The target is pyrimidine/purine nucleoside phosphorylase from Prochlorococcus marinus.

Target sequence: MIQKKTLGVMLEGGYEFKTASRKLMQIHSGKLNVKIEGDQDWTFITEGMDFNVPKNSSFCLEVLELVNYTCSYFDD

Starting nanobody, numbered sequentially along the chain: QVQLVESGGGLVQPGGSLRLSCAASGFLLSKNAMSWVRQAPGEGFEWVSSIGRNGKTYDGDSAKGRFTTSRDDAKNTLYLQMSNLQPEDTGVYYCATSRRRGGIIQFLSWGQGTQVTVSS

Predicted complex (target, then binder):
Amino acid sequence: MIQKKTLGVMLEGGYEFKTASRKLMQIHSGKLNVKIEGDQDWTFITEGMDFNVPKNSSFCLEVLELVNYTCSYFDD
Amino acid sequence: QVQLVESGGGLVQPGGSLRLSCAASGFLLSKNAMSWVRQAPGEGFEWVSSIGRNGKTYDGDSAKGRFTTSRDDAKNTLYLQMSNLQPEDTGVYYCATSRRRGGIIQFLSWGQGTQVTVSS
């Protein structure tokens, strides 16, 4: 399905999001820890890495260094 | 129809200066938060700086102490004054409308970009 993309930055801090559609987060710079609903532990993500979040789910972020990112949205 | 056109890029030597312009049409810059974003060859986008509707500026690490973002509401034009340019500043510079939601800055509408090349 055709996807929408957004670019942005996240400043240092904690964040919680809910997802309506599946998302791919691509990290272009910075550092964060992510914990997706159902995970037991946080995963460290940095420049050049990505992570997927299922639709109808949630995830938490702890941004350690300012993050530049692309978020892709999927209708599947 | 919203349009953003960047200009003022070019070739400069290390330590040099450039002033980039972003002419807006179809909307008022004073009613929007605006950002400068750049992309080096083969790399992802890097946030450079933002200016809010109230004129307050926010700078990324690459811009602090060297770049100044400003806006001329009468000319509906956004500016980026760059000084002490280095080879790592080489890239395509875009202006974009943006939206801040807490600690998140999201880039919405983009111009086509202007090339800045810093080389000896």
């Amino acid at each position: 399905m055709i996807q929408k993309k957004t670019l942005g930055v996240m400043l240092e801090g904690g964040y919680e999001f809910k997802t309506a559609s599946r998302k791919l987060m691509q990290i272009h710079s910075g550092k964060l820890n992510v914990k997706i609903e159902g995970d037991q532990d946080w995963t460290f993500i940095t420049e050049g890495m990505d992570f997927n979040v299922p639709k109808n789910s949630s995830f938490c972020l702890e941004v350690l260094e300012l993050v530049n990112y692309t978020c892709s949205y999927f209708d599947d | 129809q919203v349009q953003l056109v960047e200009s003022g890029g070019g070739l400069v030597q290390p330590g040099g200066s450039l002033r980039l312009s972003c002419a807006a049409s179809g909307f008022l810059l004073s009613k929007n938060a605006m950002s400068w974003v750049r992309q080096a060859p083969g790399e992802g986008f890097e946030w450079v700086s933002s200016i809010g509707r109230n004129g307050k500026t926010y700078d990324g690490d690459s811009a602090k102490g060297r770049f100044t973002t400003s806006r001329d509401d009468a000319k509906n034009t956004l500016y980026l004054q760059m000084s002490n340019l280095q080879p790592e500043d080489t890239g395509v510079y875009y202006c974009a409308t943006s939206r801040r939601r807490g600690g998140i800055i999201q880039f919405l509408s983009w111009g086509q970009g202007t090339q800045v090349t810093v080389s000896s």

All structures and binding outcomes here come from computation rather than measurement.

Problem: How would you describe the predicted impact of R100K+G103R+I105L on binding?

Solution: Strongly negative. In the starting binder's CDR3 loop, G103 and I105 form backbone hydrogen bonds with target L11 and V9, while R100 only grazes target L11. The variant has no reliable pose, so the start remains the current lead.

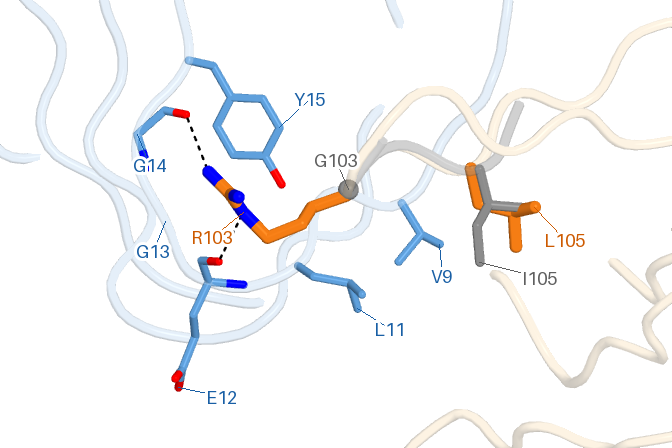
G103R+I105L near target V9, L11 and Y15, with old side chains gray, new ones orange and target residues blue. These views use one predicted model apiece and draw its polar contacts as dashes; the text counts only contacts that most of the models share.

Problem: How does predicted binding shift, if at all, with R100Y+G103I+I104M+F107I?

Solution: Sharply downward, with no dependable pose. Binder I104 normally rests against target M10, Y15 and F17, and binder F107 covers target L7, G8 and V9. Reshaping both hydrophobic contacts at once may be too disruptive.

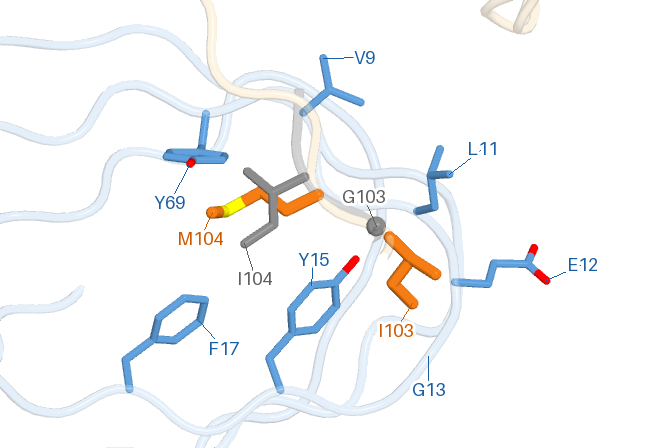
G103I+I104M beside target L11, Y15 and F17.

Problem: Suppose R100S+I104L+I105Y+F107L were introduced. What would happen to binding?

Solution: It is predicted to weaken greatly, and no convincing complex emerges. Binder I105 lies against target V9, where tyrosine may be too bulky, though the accompanying substitutions could also be responsible.

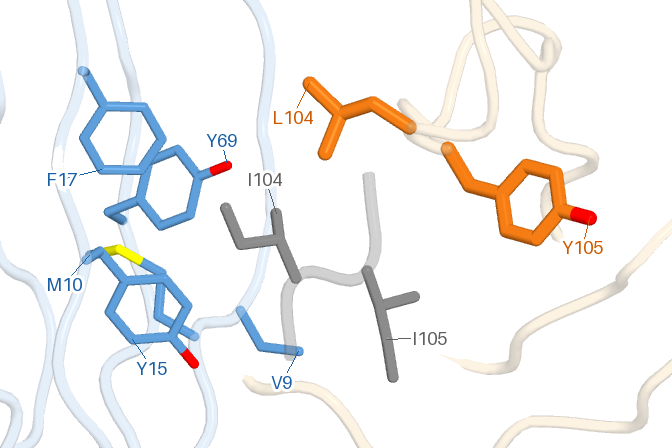
I104L+I105Y overlaid on the earlier pose, near target V9, M10 and F17.

Problem: True or false: relative to the current lead, G103F+F107L is predicted to favor binding.

Solution: False; it strongly disfavors binding, leaving the pose uncertain. A large ring replaces the glycine bonded to target L11 and Y15, while the ring over target L7 disappears. Either crowding or lost packing could account for this.

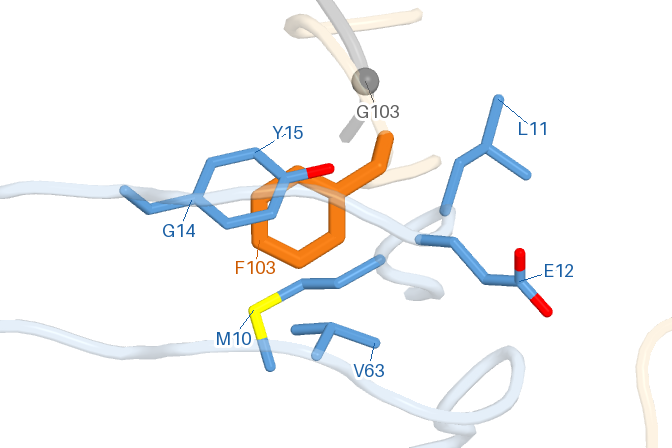
G103F overlaid on the earlier pose, near target L11, Y15 and V63.

Problem: Is R100K+G103Q+Q106K+F107M predicted to bind less or more avidly than the current lead?

Solution: Far less avidly, without a trustworthy pose. Binder Q106 only brushes target T6, L7 and G8, so it has little to lose directly. Trading the rigid ring at binder 107 for flexible methionine may matter more.

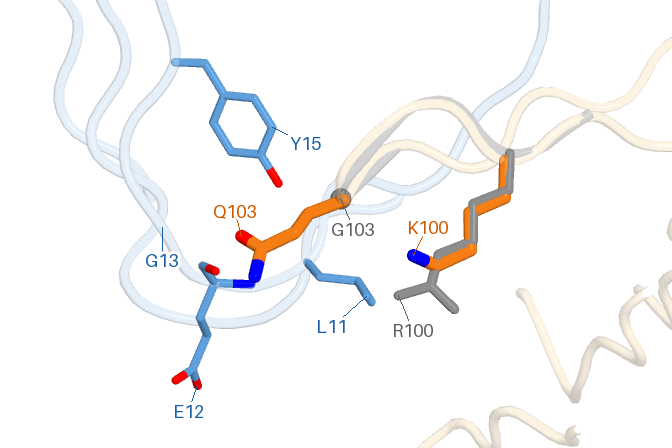
G103Q+R100K near target L11, E12 and Y15.

Problem: What is the expected impact of G103I+Q106E on binding?

Solution: Strongly positive, and this design becomes the current lead. Binder I103 keeps the backbone bond to target L11 and gives up the one to Y15, but nestles against target L11, G13, G14, Y15 and V63. Binder E106 hydrogen-bonds to target T6 and Y73, whose hydroxyls suit a carboxylate. Binder W47 also reaches target L11, and binder I104 reaches target Y69. Either substitution could drive the gain.

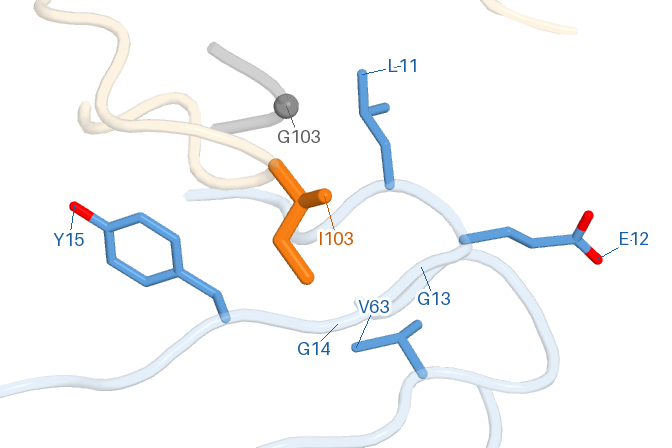
G103I among target L11, G13, G14, Y15 and V63.

Problem: Which way, if any, does modelled binding shift with N32G+R101Y+I103G+F107Y?

Solution: Upward, making this the current lead. Binder G103 trades isoleucine's packing for the restored bond to target Y15, and binder W47 regains a hydrogen bond to target N68. Binder Y107 keeps the backbone bond to target L7 and covers L7 and G8, though no longer V9.

Binder Y101 loses arginine's contacts with target Y15 and F17, binder E106 lets go of target Y73, and binder 32 makes no steady contact in either form. The contacts do not readily explain the improvement.

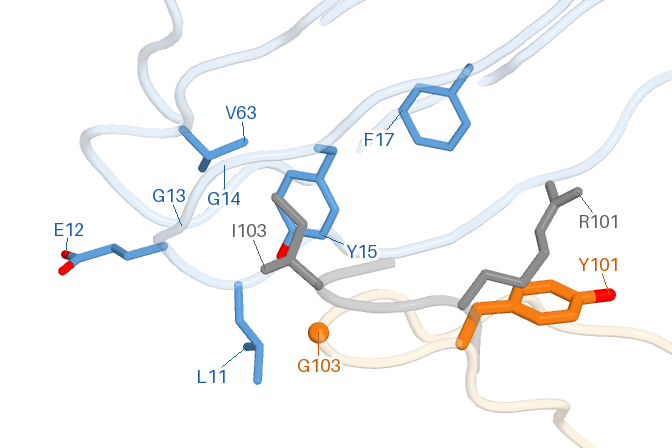
I103G+R101Y near target L11, Y15 and F17.

Problem: Suppose the binder carried I105W+Y107T. What would happen to binding?

Solution: It is expected to weaken greatly, and the pose becomes unreliable. Both positions pair with the target strand, at V9 and L7. Tryptophan may overfill the first site while threonine leaves the second poorly covered.

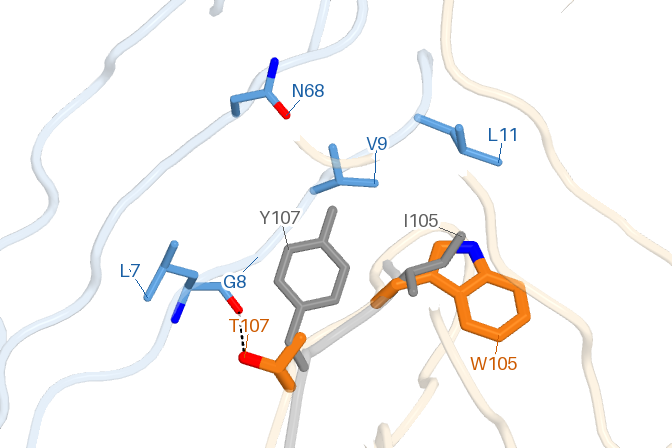
Y107T+I105W along target L7, G8 and V9.

Problem: True or false: K56R+R99K+I104L is predicted to favor binding over the current lead.

Solution: False; it strongly disfavors binding. Binder 56 and 99 have no steady target contact before or after. Binder L104 retains target M10, F17 and Y69 but loses Y15. In the binder framework, W47 loses its bond to target N68 and W110 leaves target L7. These losses suggest a subtly shifted fit, but no single substitution can be blamed.

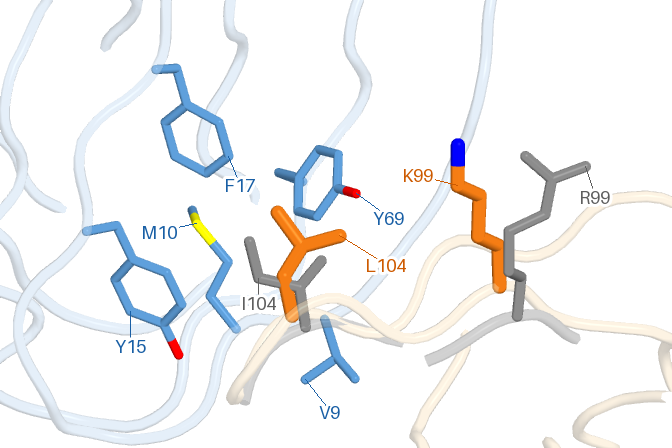
I104L+R99K near target M10, Y15, F17 and Y69.

Problem: Is I104V+Y107V expected to bind less or more avidly than the current lead?

Solution: Less avidly. Binder V104 no longer reaches target M10 or Y69, and binder V107 keeps target L7 but loses G8. Binder I105 and W110 also lose their packing on target V9 and L7. Binder W47 swaps its bond to target N68 for packing, and binder Y58 meets target L11, but this apparently cannot compensate for the shorter side chains.

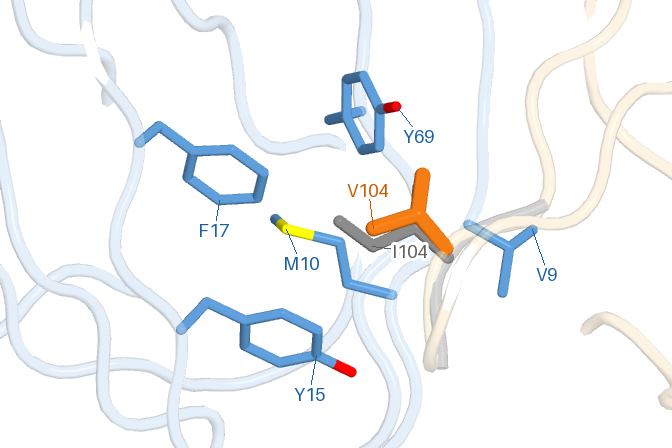
I104V beside target M10, Y15, F17 and Y69.

Problem: How would you describe the modelled impact of R100K+G103L+I105E+Y107L on binding?

Solution: Strongly negative, with no credible pose. Among other changes, a charge replaces the binder isoleucine that lies against nonpolar target V9, a plausibly costly place for glutamate.

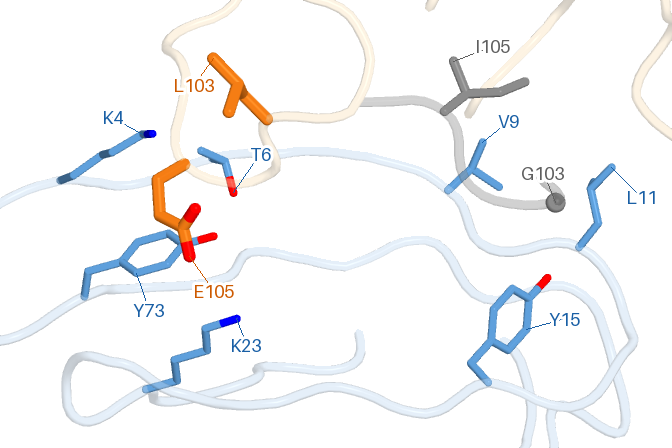
I105E+G103L overlaid on the earlier pose, with target V9, L11 and Y15.

Problem: Could you tell me how predicted binding shifts with R100V+G103V+I104L+I105Y?

Solution: Steeply downward, and the binder finds no settled placement. Binder 103 through 105, which grip target V9, M10 and L11, all change together. Tyrosine at 105 is again suspect, though not tested alone.

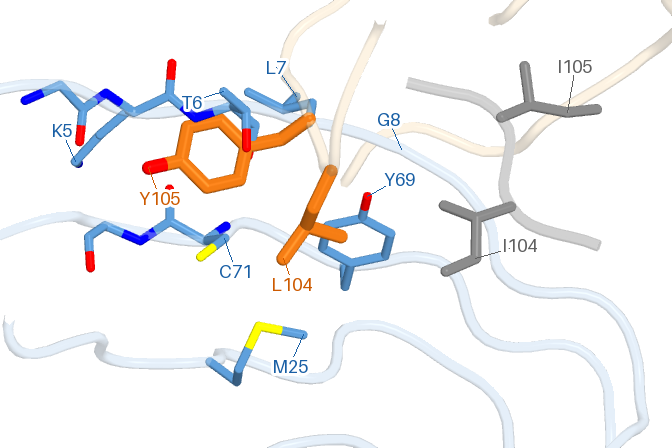
I104L+I105Y overlaid on the earlier pose, with target T6, L7, G8 and Y69.

Problem: Suppose G103L+I104V+I105L were introduced. What would binding do?

Solution: It is predicted to weaken greatly, with no reliable pose. The segment facing target V9 through L11 stays hydrophobic, so shape probably matters too. Leucine at binder 105 lacks isoleucine's beta branch, which generally favors an extended backbone.

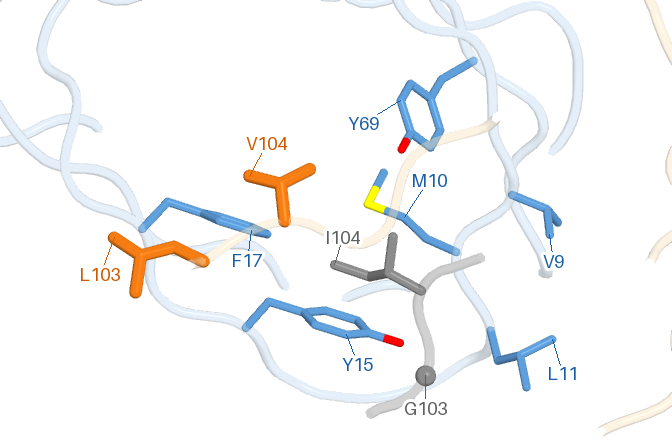
I104V+G103L overlaid on the earlier pose, near target M10, L11 and F17.

Problem: True or false: G103R+I105T+Y107I is expected to favor binding relative to the current lead.

Solution: False; it strongly disfavors binding and leaves the pose in doubt. Every binder residue that pairs backbones with target L7, V9 and L11 changes. Threonine keeps the beta branch at 105 but offers less nonpolar surface to target V9, which may contribute.

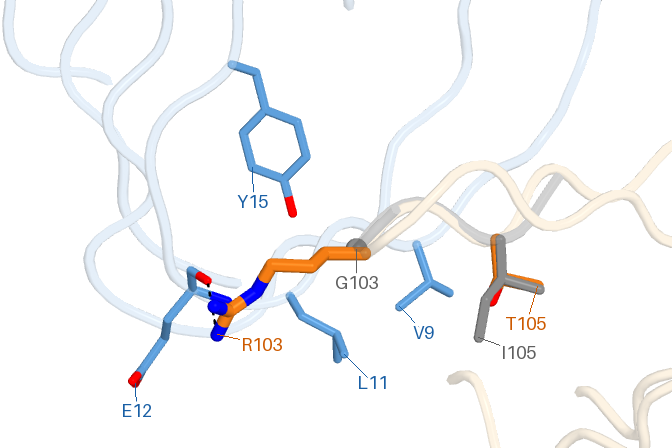
G103R+I105T near target V9, L11 and Y15.

Problem: Is M34L+R100L+I104L predicted to bind less or more avidly than the current lead?

Solution: More avidly, and it becomes the current lead. Binder L104 keeps target M10 and F17 while releasing Y15 and Y69. Binder Y101 now meets target F17, binder I105 adds target L11, and binder E106 recovers its bond to target Y73. The bonds from binder W47 to target N68 and binder G103 to target Y15 disappear.

Neither binder L34 nor L100 steadily touches the target, so they may act by repositioning the loop. I104L fared badly alongside K56R+R99K, suggesting that its partners matter.

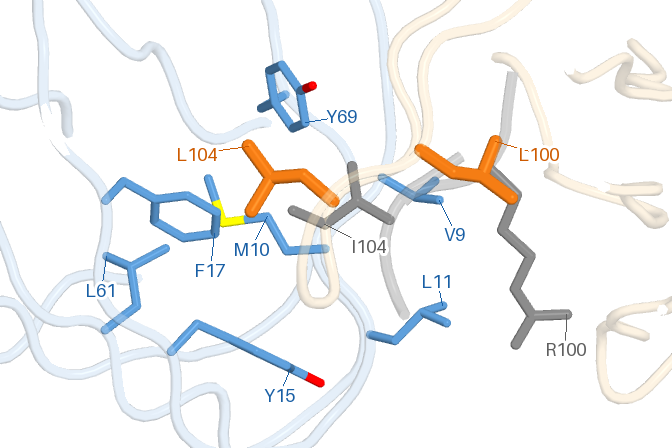
I104L+R100L near target M10, L11 and F17.

Problem: What is the predicted impact of Y101F+G102Q+G103S+Y107L on binding?

Solution: Strongly negative, with no dependable pose. Binder G102 only skims target Y15 and F17, but replacing it together with G103 may restrict the loop's turn. The ring over target L7 and G8 is also removed.

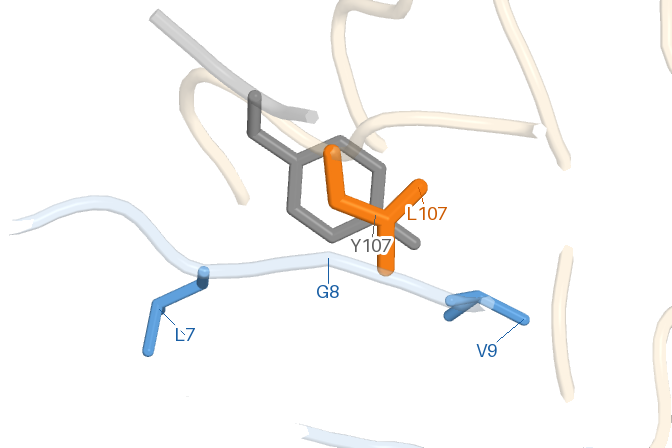
Y107L beside target L7, G8 and V9.

Problem: How does computed binding shift, if at all, with G103D+I105L+E106M+L108T?

Solution: Far downward, without a convincing pose. Methionine cannot reproduce binder E106's hydrogen bonds to target T6 and Y73, and aspartate brings charge beside target L11. Binder I105's fit against target V9 and L11 is altered too, whereas binder L108 has no steady contact to lose.

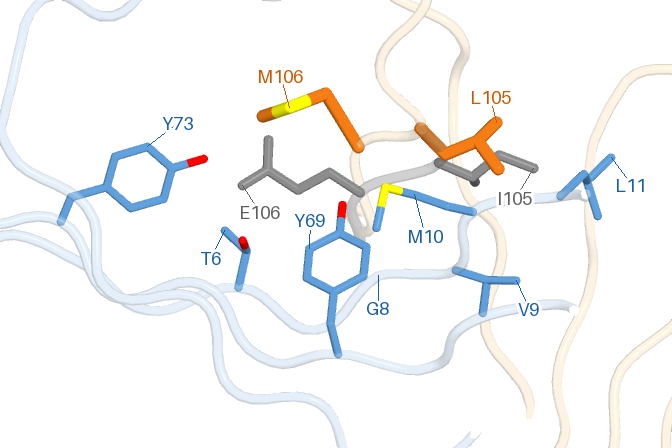
E106M+I105L near target T6, V9, L11 and Y73.

Problem: Suppose L104R+Y107M+L108K were introduced. What would happen to binding?

Solution: It is predicted to weaken greatly. Binder R104 still touches target M10 and F17, but carries charge into a hydrophobic patch. Binder M107 keeps target L7 and loses G8, while binder 108 still makes no steady contact. Although binder G103 regains its bond to target Y15, binder Y101 loses target F17 and binder I105 loses its packing on target V9 and L11. This poorer packing probably contributes.

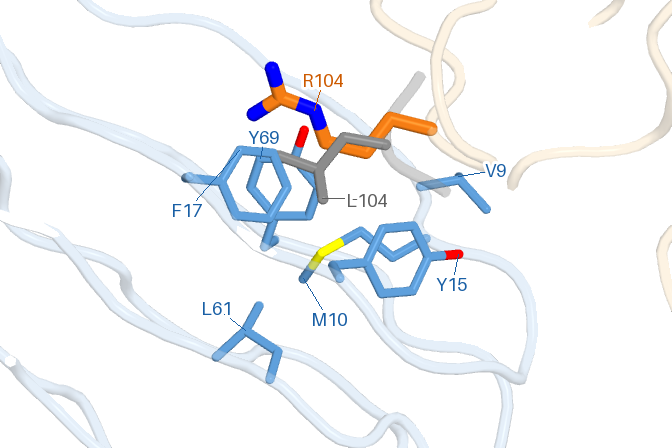
L104R beside target M10, Y15 and F17.

The best design overall carries N32G+M34L+R100L+R101Y+I104L+Q106E+F107Y. It has a confidently modelled interface and is predicted to bind far better than the start.

Final sequence: QVQLVESGGGLVQPGGSLRLSCAASGFLLSKGALSWVRQAPGEGFEWVSSIGRNGKTYDGDSAKGRFTTSRDDAKNTLYLQMSNLQPEDTGVYYCATSRLYGGLIEYLSWGQGTQVTVSS

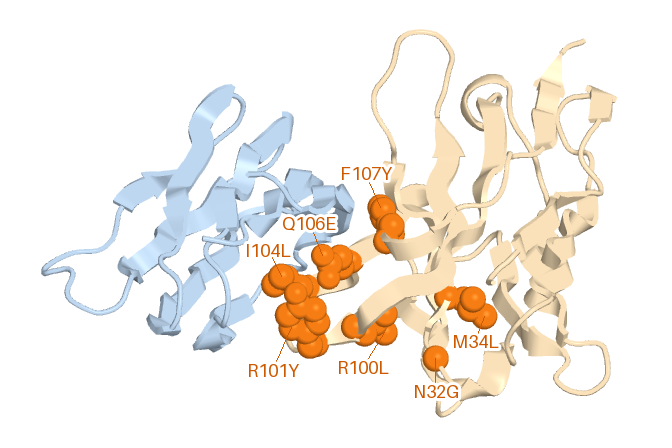
The final complex, with the target pale blue, the binder pale orange and the substituted side chains as orange spheres.

The predictions favor a CDR3 that runs along the target strand, with binder 103, 105 and 107 bonding backbone to backbone with target L11, V9 and L7. They favor glycine or isoleucine at binder 103, isoleucine at 105 and an aromatic ring at 107. Binder 104 suits isoleucine or, in some settings, leucine against target M10 and F17, with binder Y101 also covering F17. Glutamate at binder 106 suits the hydroxyls of target T6 and Y73. In the binder framework, F45 and W110 cover target L7, and W47 covers target V9, L11 and L66.

The predictions disfavor replacing binder I105, removing the ring at 107, and shortening or charging 104. Binder R99 also remains near the like charge of target K4, a possible liability. Because substitutions always come in groups here, these preferences are inferences from combinations.